Client: The target is translation initiation factor IF-1 from Candidatus Absconditabacteria: MSNQDAIVVEGVVEKILGGGDYQIKIDDMDMVVKAYASGKIKKNNIKIIEGDRVQVELNEYDPQKGRIIYRSNISK

The starting nanobody, numbered sequentially along its chain, is: EVQLVESGGGLVQPGGSLRLSCTASGMIDRIFGMGWYRQAPGNQRELAATIFRGGVLIYADSVKGRFTISRDKNTVYLQMNSLKPEDTAVYYCHLLLPLGPRLNRHYWGQGTQVTVSS

A model of the two together, with the target as the first chain:
């Protein structure tokens, strides 16, 4: 099934958790999610650090988990 | 256009109960999440409770066991029991819709005042 109904939210990386996971504070929702970098992020050697602004695709069945699909070039 | 209509706020004594409701009109078949946020004077808006597609519930620690969120189609409810003075705030309905392949839209109600005071 396509991801037309996917929920993509923006946030800031609060912590690098290790094991490939990141803690993200989601804008406007007062919510913290645990997310991993997408394959595209990894393939393009995009390094994600604390303070980066990211787009996170939320897991439909567990919205406190997600996948980082984009890192903004606009500084924090 | 999407509109949110909130009701159920008011003045109540400590230990009392209120039930908030919020109805979304417009394109409602694609609701990802609905919830309640609250803001007391001088504070940032904070999550109280959210219900997501699939029935996933998230509560702030400060309200767990006292508040119950539920949803029936395009209406979300917040049952608030054992109310405390620190629950005093404007409560805002929140709606999250997928509006395209890239970004989603947040919608906010105008707020309903809840005051817990003797």
């Amino acid at each position: 099934m396509s991801n037309q109904d996917a929920i993509v939210v923006e946030g800031v990386v609060e912590k690098i958790l290790g094991g490939g996971d990141y803690q993200i504070k989601i804008d406007d929702m007062d919510m913290v999610v645990k997310a991993y970098a997408s394959g595209k992020i990894k393939k393009n050697n995009i390094k994600i650090i604390e303070g980066d602004r990211v787009q996170v695709e939320l897991n439909e069945y567990d919205p406190q988990k997600g996948r980082i699909i984009y890192r903004s070039n606009i500084s924090k | 256009e999407v509109q949110l209509v909130e009701s159920g706020g008011g003045l109540v004594q400590p230990g009392g109960s209120l039930r908030l409701s919020c109805t979304a009109s417009g394109m409602i078949d694609r609701i990802f999440g609905m919830g309640w946020y609250r803001q007391a004077p001088g504070n940032q808006r904070e999550l109280a409770a959210t219900i997501f597609r699939g029935g996933v519930l998230i509560y702030a620690d400060s309200v767990k066991g006292r508040f119950t969120i539920s949803r029936d189609k395009n209406t979300v409810y917040l049952q608030m029991n054992s109310l405390k003075p620190e629950d005093t705030a404007v409560y805002y309905c929140h709606l999250l819709l997928p509006l395209g392949p890239r970004l989603n839209r947040h919608y906010w109600g105008q707020g309903t005042q809840v005051t817990v005071s003797s």

Consultant: Every structure and every shift in binding discussed here is a computed prediction, with no measurement to confirm it.

Client: True or false: G33A, in CDR1, would outperform the starting binder.

Consultant: True, it is predicted to, and it becomes the baseline. Neither glycine nor alanine keeps a steady contact here. Elsewhere, binder R53 settles against target E60, while binder R30 loses its salt bridge to target D5. Alanine may help indirectly by stiffening the loop.

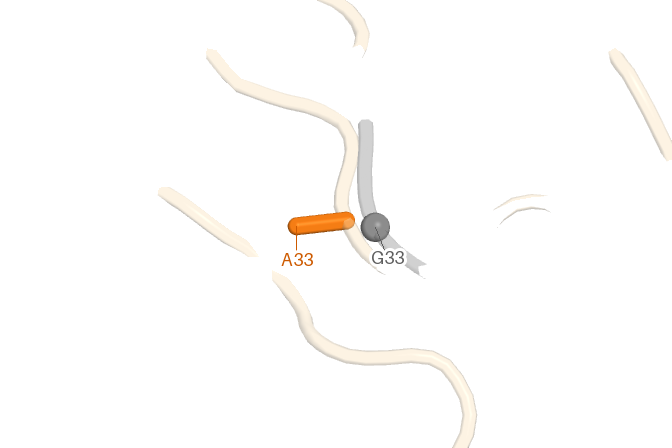
G33A, with no target residue close enough to draw; close-ups show the old side chain in gray, the new in orange and target residues in blue. Each close-up shows one of several predicted models, with close polar atoms joined by dashes; the description keeps to bonds found in a majority of the models.

Client: How does F52Y, in CDR2, alter the interaction?

Consultant: It diminishes the predicted interaction. Phenylalanine lies against target M29, M31 and P63, whereas tyrosine keeps only P63. Its hydroxyl probably suits the greasy methionines poorly, and new salt bridges from binder R30 and R53 to target D5 don't compensate.

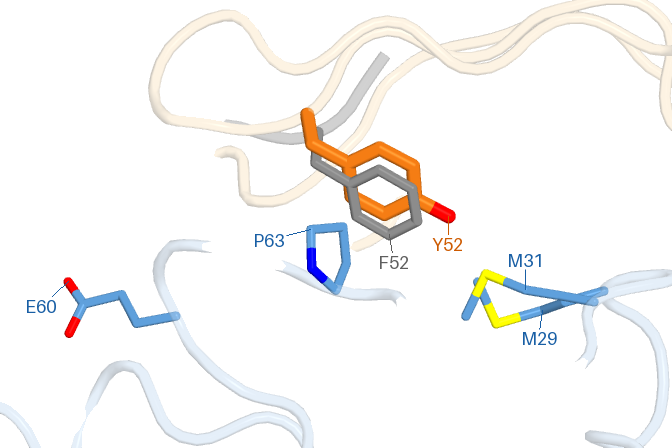
F52Y with target M29, M31, E60 and P63.

Client: Would I58S, also in CDR2, be a step backward?

Consultant: Yes, predicted binding worsens sharply. Isoleucine rests on target M31 and Q64. Serine hydrogen-bonds to Q64 but leaves M31, suggesting that nonpolar bulk is worth more here than a polar bond.

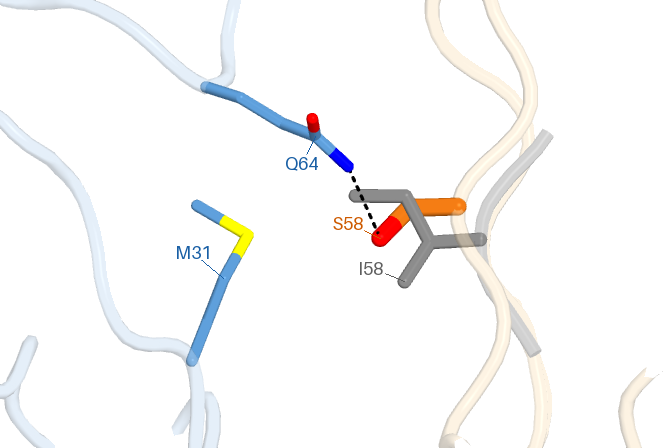
I58S with target M31 and Q64.

Client: Would P98A, in CDR3, tighten or loosen the grip?

Consultant: Tighten it, by prediction, so it joins G33A in the baseline. Both residues only graze target I7, and binder F32 loses contact with target L58, so the contacts don't explain the gain. Removing proline may let the backbone settle more comfortably.

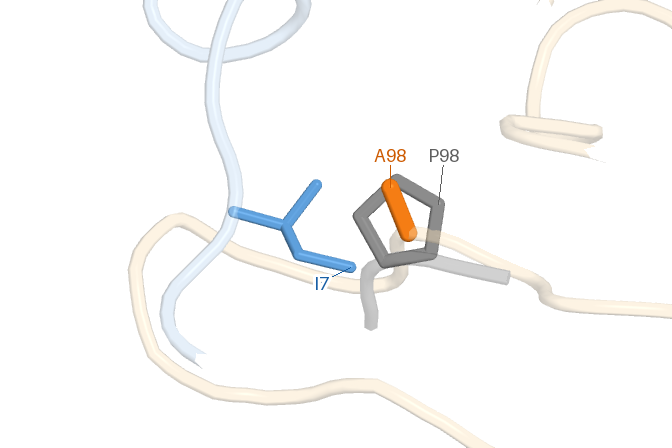
P98A with target I7.

Client: True or false: P101T, further along CDR3, would beat the baseline.

Consultant: False, it is expected to underperform. Proline brushes target A6 and V8, while threonine makes no lasting contact. Despite gains elsewhere, including a backbone hydrogen bond between binder N104 and target V8, the loop may miss proline's rigidity.

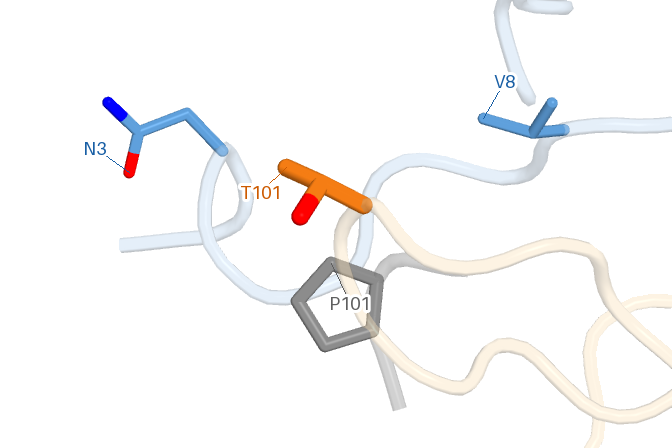
P101T with target N3 and V8.

Client: What does N104S, in CDR3, do to the interaction?

Consultant: It enhances the modelled interaction and is carried forward. Like asparagine, serine sits against target I7 and hydrogen-bonds to the backbone of V8. Its smaller size seems to let the binder draw closer: L96, A98 and W108 now pack against target V9, I7 and D28, respectively.

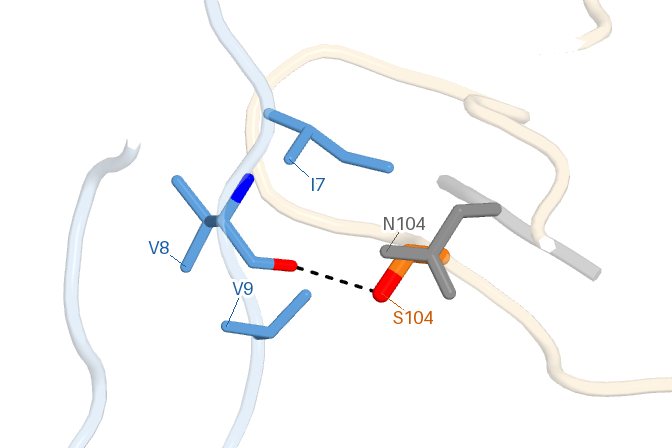
N104S with target I7, V8 and V9.

Client: Would L57I, in CDR2, set the binder back?

Consultant: No, the prediction is more like standing still, and the baseline keeps leucine. Neither of these similar side chains steadily touches the target.

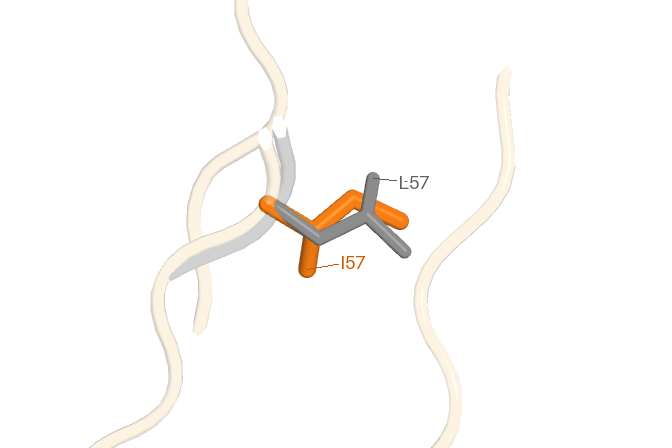
L57I, with no target residue near enough to draw.

Client: Does F32Y, in CDR1, tighten or loosen the hold?

Consultant: It loosens the predicted hold considerably. Phenylalanine nestles against target A6, I7 and E60. Tyrosine adds a hydrogen bond to the E60 backbone but loses A6, and binder R53 comes off E60. Accommodating the hydroxyl may shift a well-seated ring.

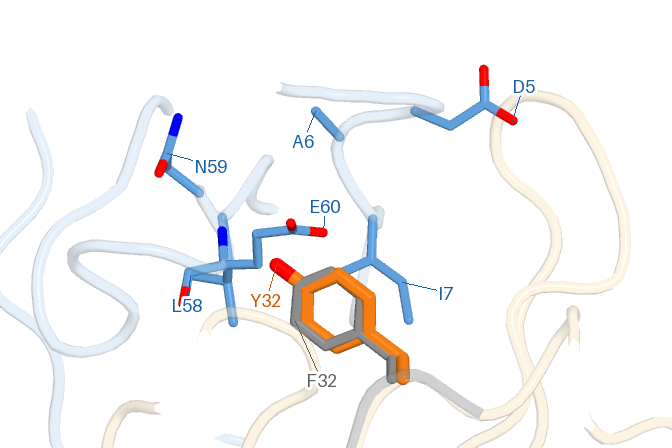
F32Y with target D5, A6, I7, L58, N59 and E60.

Client: True or false: F52L would bind better than the baseline.

Consultant: False, it is predicted to do far worse. Leucine keeps target M31 and P63 but loses M29. Binder F32 also loses target A6 and E60, and binder V56 loses target Y61. Being nonpolar is apparently not enough, and the ring's size and shape seem to matter.

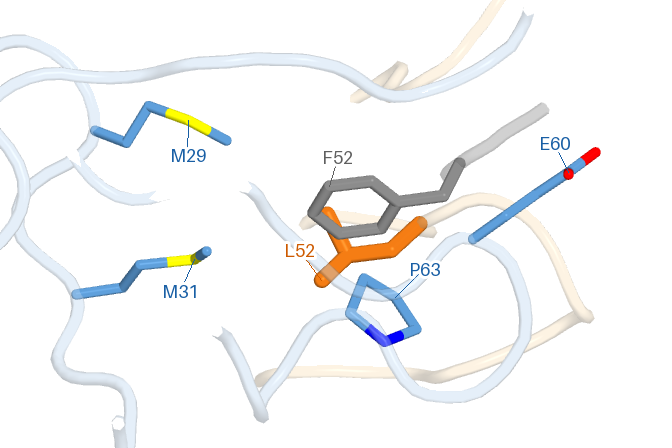
F52L with target M29, M31, E60 and P63.

Client: How does P101M affect the interaction?

Consultant: It weakens it in the model. Proline's light touch on target V8 disappears, methionine finds no steady partner, and contacts shuffle elsewhere. With both polar and greasy replacements losing, proline's contribution is probably loop shape.

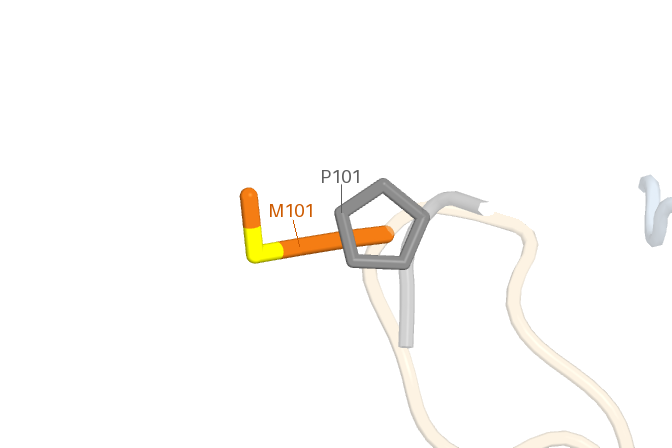
P101M, with no target residue within drawing range.

Client: Would G54R/S104N, spanning CDR2 and CDR3, be a step backward?

Consultant: Yes, a large one by prediction. Glycine only skims target E60 and Y61. Arginine packs against both, forming a salt bridge with E60 and a hydrogen bond with Y61, yet binder R53 and V56 lose their contacts with those residues. Asparagine keeps serine's contacts with target I7 and V8, but reverses an earlier gain. The loss can't be assigned to either change alone.

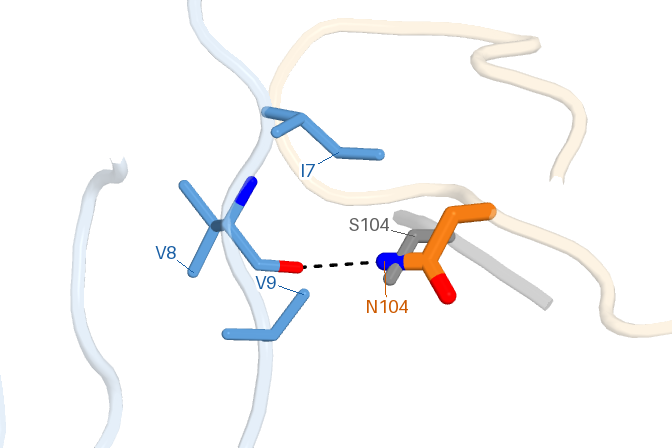
The S104N change with target I7, V8 and V9.

Client: Would S104Y strengthen or slacken the grip?

Consultant: Slacken it, according to the prediction. Tyrosine spreads over target I7, V8 and V9 but gives up the hydrogen bond to the V8 backbone. Binder L96 and W108 also lose target V9 and D28, which again suggests that a small residue allows a closer fit.

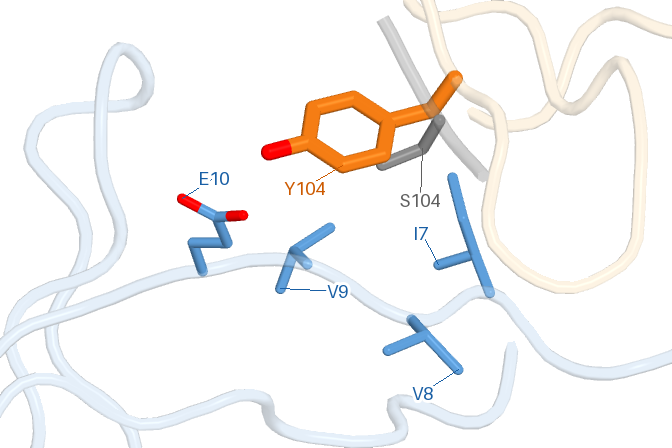
S104Y with target I7, V8, V9 and E10.

Client: True or false: G54L alone would outperform the baseline.

Consultant: False, this candidate is computed to fall short. Leucine packs against target E60 and Y61, which glycine hardly reaches, but binder R53 loses E60, as it does beside arginine. A bulky side chain may crowd its neighbour, or the loop may need glycine's flexibility.

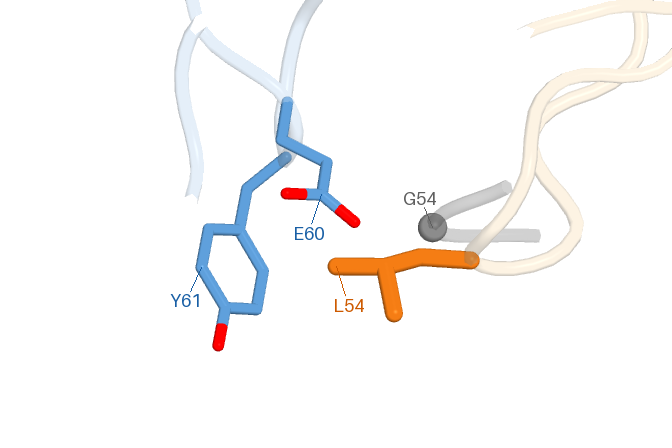
G54L with target E60 and Y61.

Client: How does R102H, in CDR3, change the interaction?

Consultant: It leaves the predicted interaction about the same, so arginine stays. Arginine leans on target I69, while histidine makes glancing contact with V8, Q55 and I69. That packing seems to contribute little.

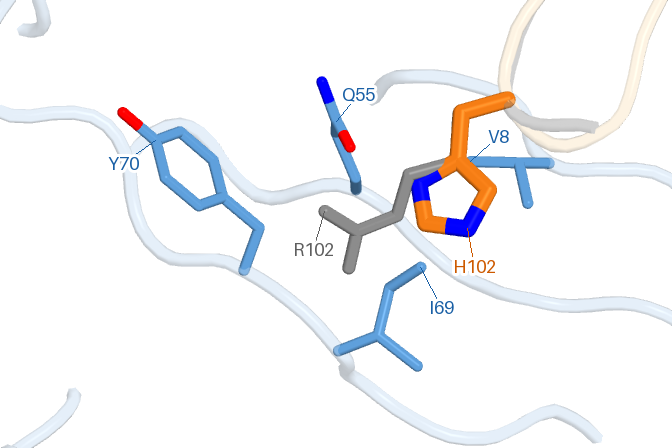
R102H with target V8, Q55, I69 and Y70.

Client: Is A98S a step backward?

Consultant: No, it is expected to mark time, and the baseline keeps alanine. Both small side chains rest on target I7, and serine's hydroxyl picks up no hydrogen bond to the target.

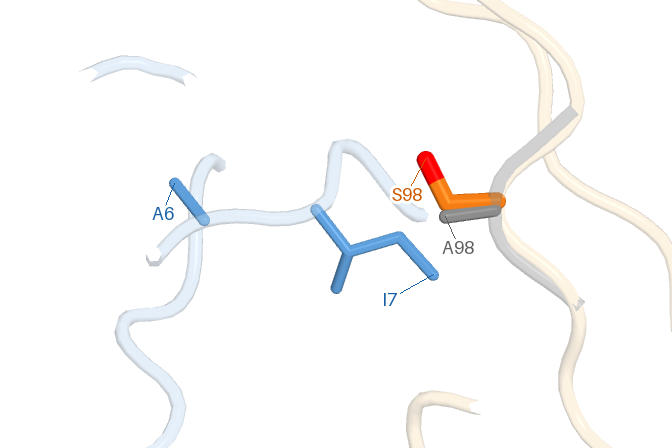
A98S with target A6 and I7.

Client: On the present baseline, would F52Y tighten or loosen the grip?

Consultant: Loosen it, and this time the predicted loss is large. Tyrosine again keeps target P63 while abandoning M29 and M31, and binder framework residue L47 stops packing against target D30. The methionine patch seems to favor an unsubstituted ring.

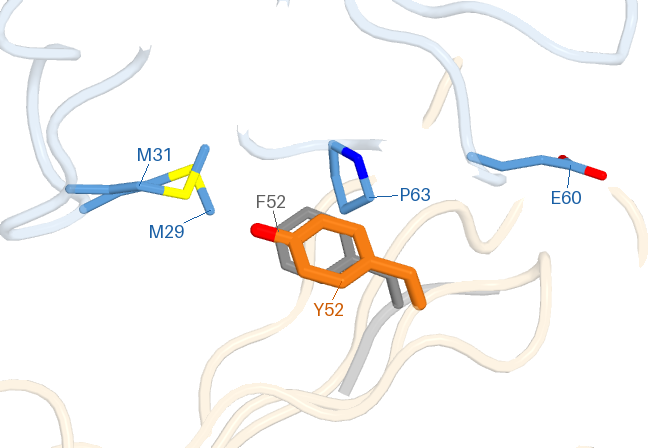
F52Y on the present baseline, with target M29, M31, E60 and P63.

Client: True or false: A98R/L103G, both in CDR3, would beat the baseline.

Consultant: True in the prediction, and both changes enter the baseline. Arginine keeps alanine's contact with target I7 and adds hydrogen bonds to the backbone of N3 and A6. Neither leucine nor glycine at binder position 103 has a steady target contact. The new bonds are a plausible cause, but glycine could also help by freeing the loop.

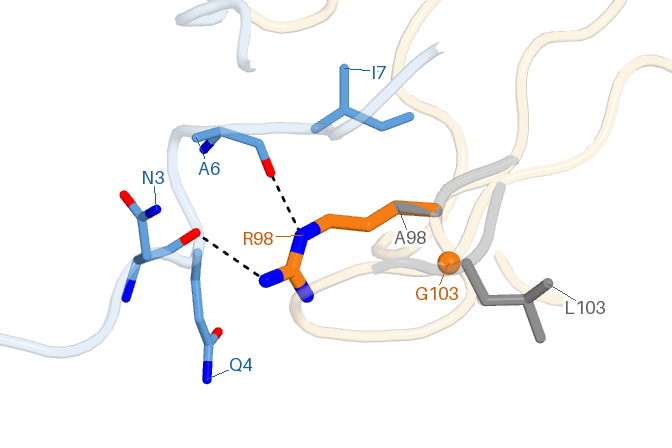
A98R/L103G with target N3, Q4, A6 and I7.

Client: What effect does R98T have on the interaction?

Consultant: It diminishes the computed interaction. Threonine still touches target I7 but loses the backbone hydrogen bonds to N3 and A6. Since binder G103 is unchanged, this supports a real role for arginine's long reach, though it leaves glycine's own contribution unknown.

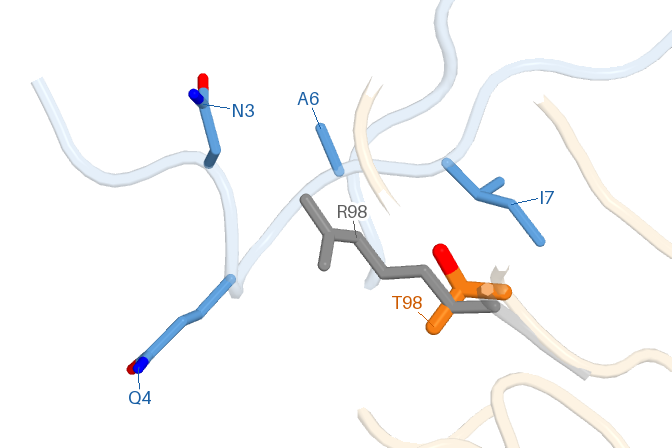
R98T with target N3, Q4, A6 and I7.

Client: Would R102K be a step backward?

Consultant: No, the prediction is roughly level, so the baseline stands. Lysine keeps the positive charge but trades arginine's packing on target I69 for faint contact with V8 and I69. As with histidine, the position appears tolerant.

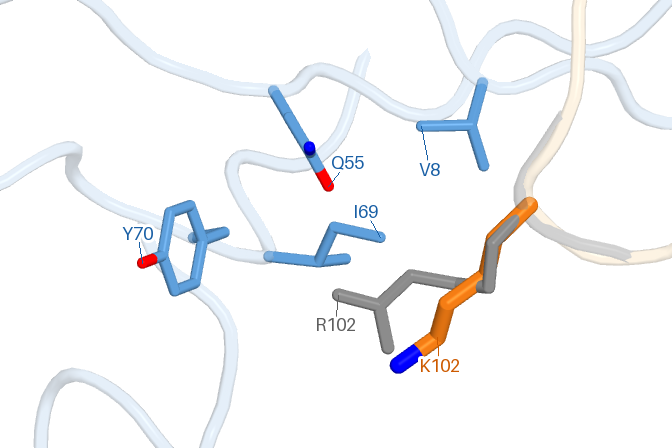
R102K with target V8, Q55, I69 and Y70.

Client: Which design comes out best overall?

Consultant: The one carrying G33A/P98R/L103G/N104S. It is predicted to bind far better than the starting nanobody, and its interface is modelled with confidence.

Its sequence is: EVQLVESGGGLVQPGGSLRLSCTASGMIDRIFAMGWYRQAPGNQRELAATIFRGGVLIYADSVKGRFTISRDKNTVYLQMNSLKPEDTAVYYCHLLLRLGPRGSRHYWGQGTQVTVSS

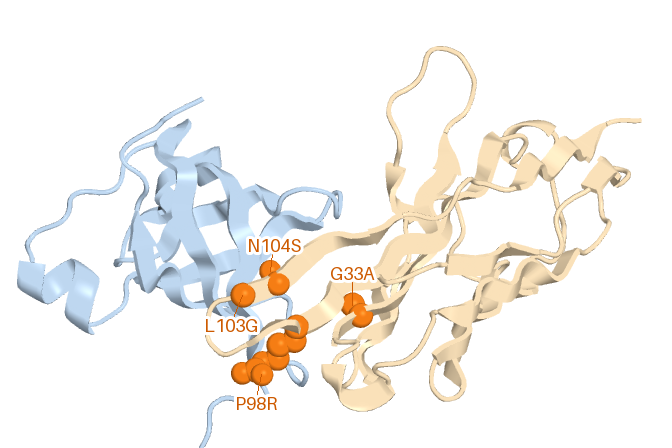
The whole final complex, with the target in pale blue, the binder in pale orange and side chains that differ from the start as orange spheres.

Client: So what does this target want from a binder?

Consultant: The predictions favor nonpolar cover for two patches. Around target M29, M31 and P63, they favor phenylalanine at binder position 52, with isoleucine at 58 reaching the adjoining Q64. Binder Y37, H94, L96 and H106 also surround M29, and L47 holds target D30, though none of those is varied here. Around target A6, I7 and E60, they favor phenylalanine at binder position 32.

They also favor hydrogen bonds to the backbone near the target's N-terminus, with a long arginine at binder position 98 reaching N3 and A6, and a small serine at 104 reaching V8. Binder A33, G54 and P101 are preferred, probably for loop shape, with G54 perhaps leaving R53 room to pair with target E60. Binder positions 57 and 102 tolerate the substitutions tried.

On the binder, the predictions argue against tyrosine at 32 or 52, smaller side chains at 52 or 58, bulk at 54 or 104, and replacing P101. An added hydrogen bond or salt bridge is not expected to pay when it costs existing packing.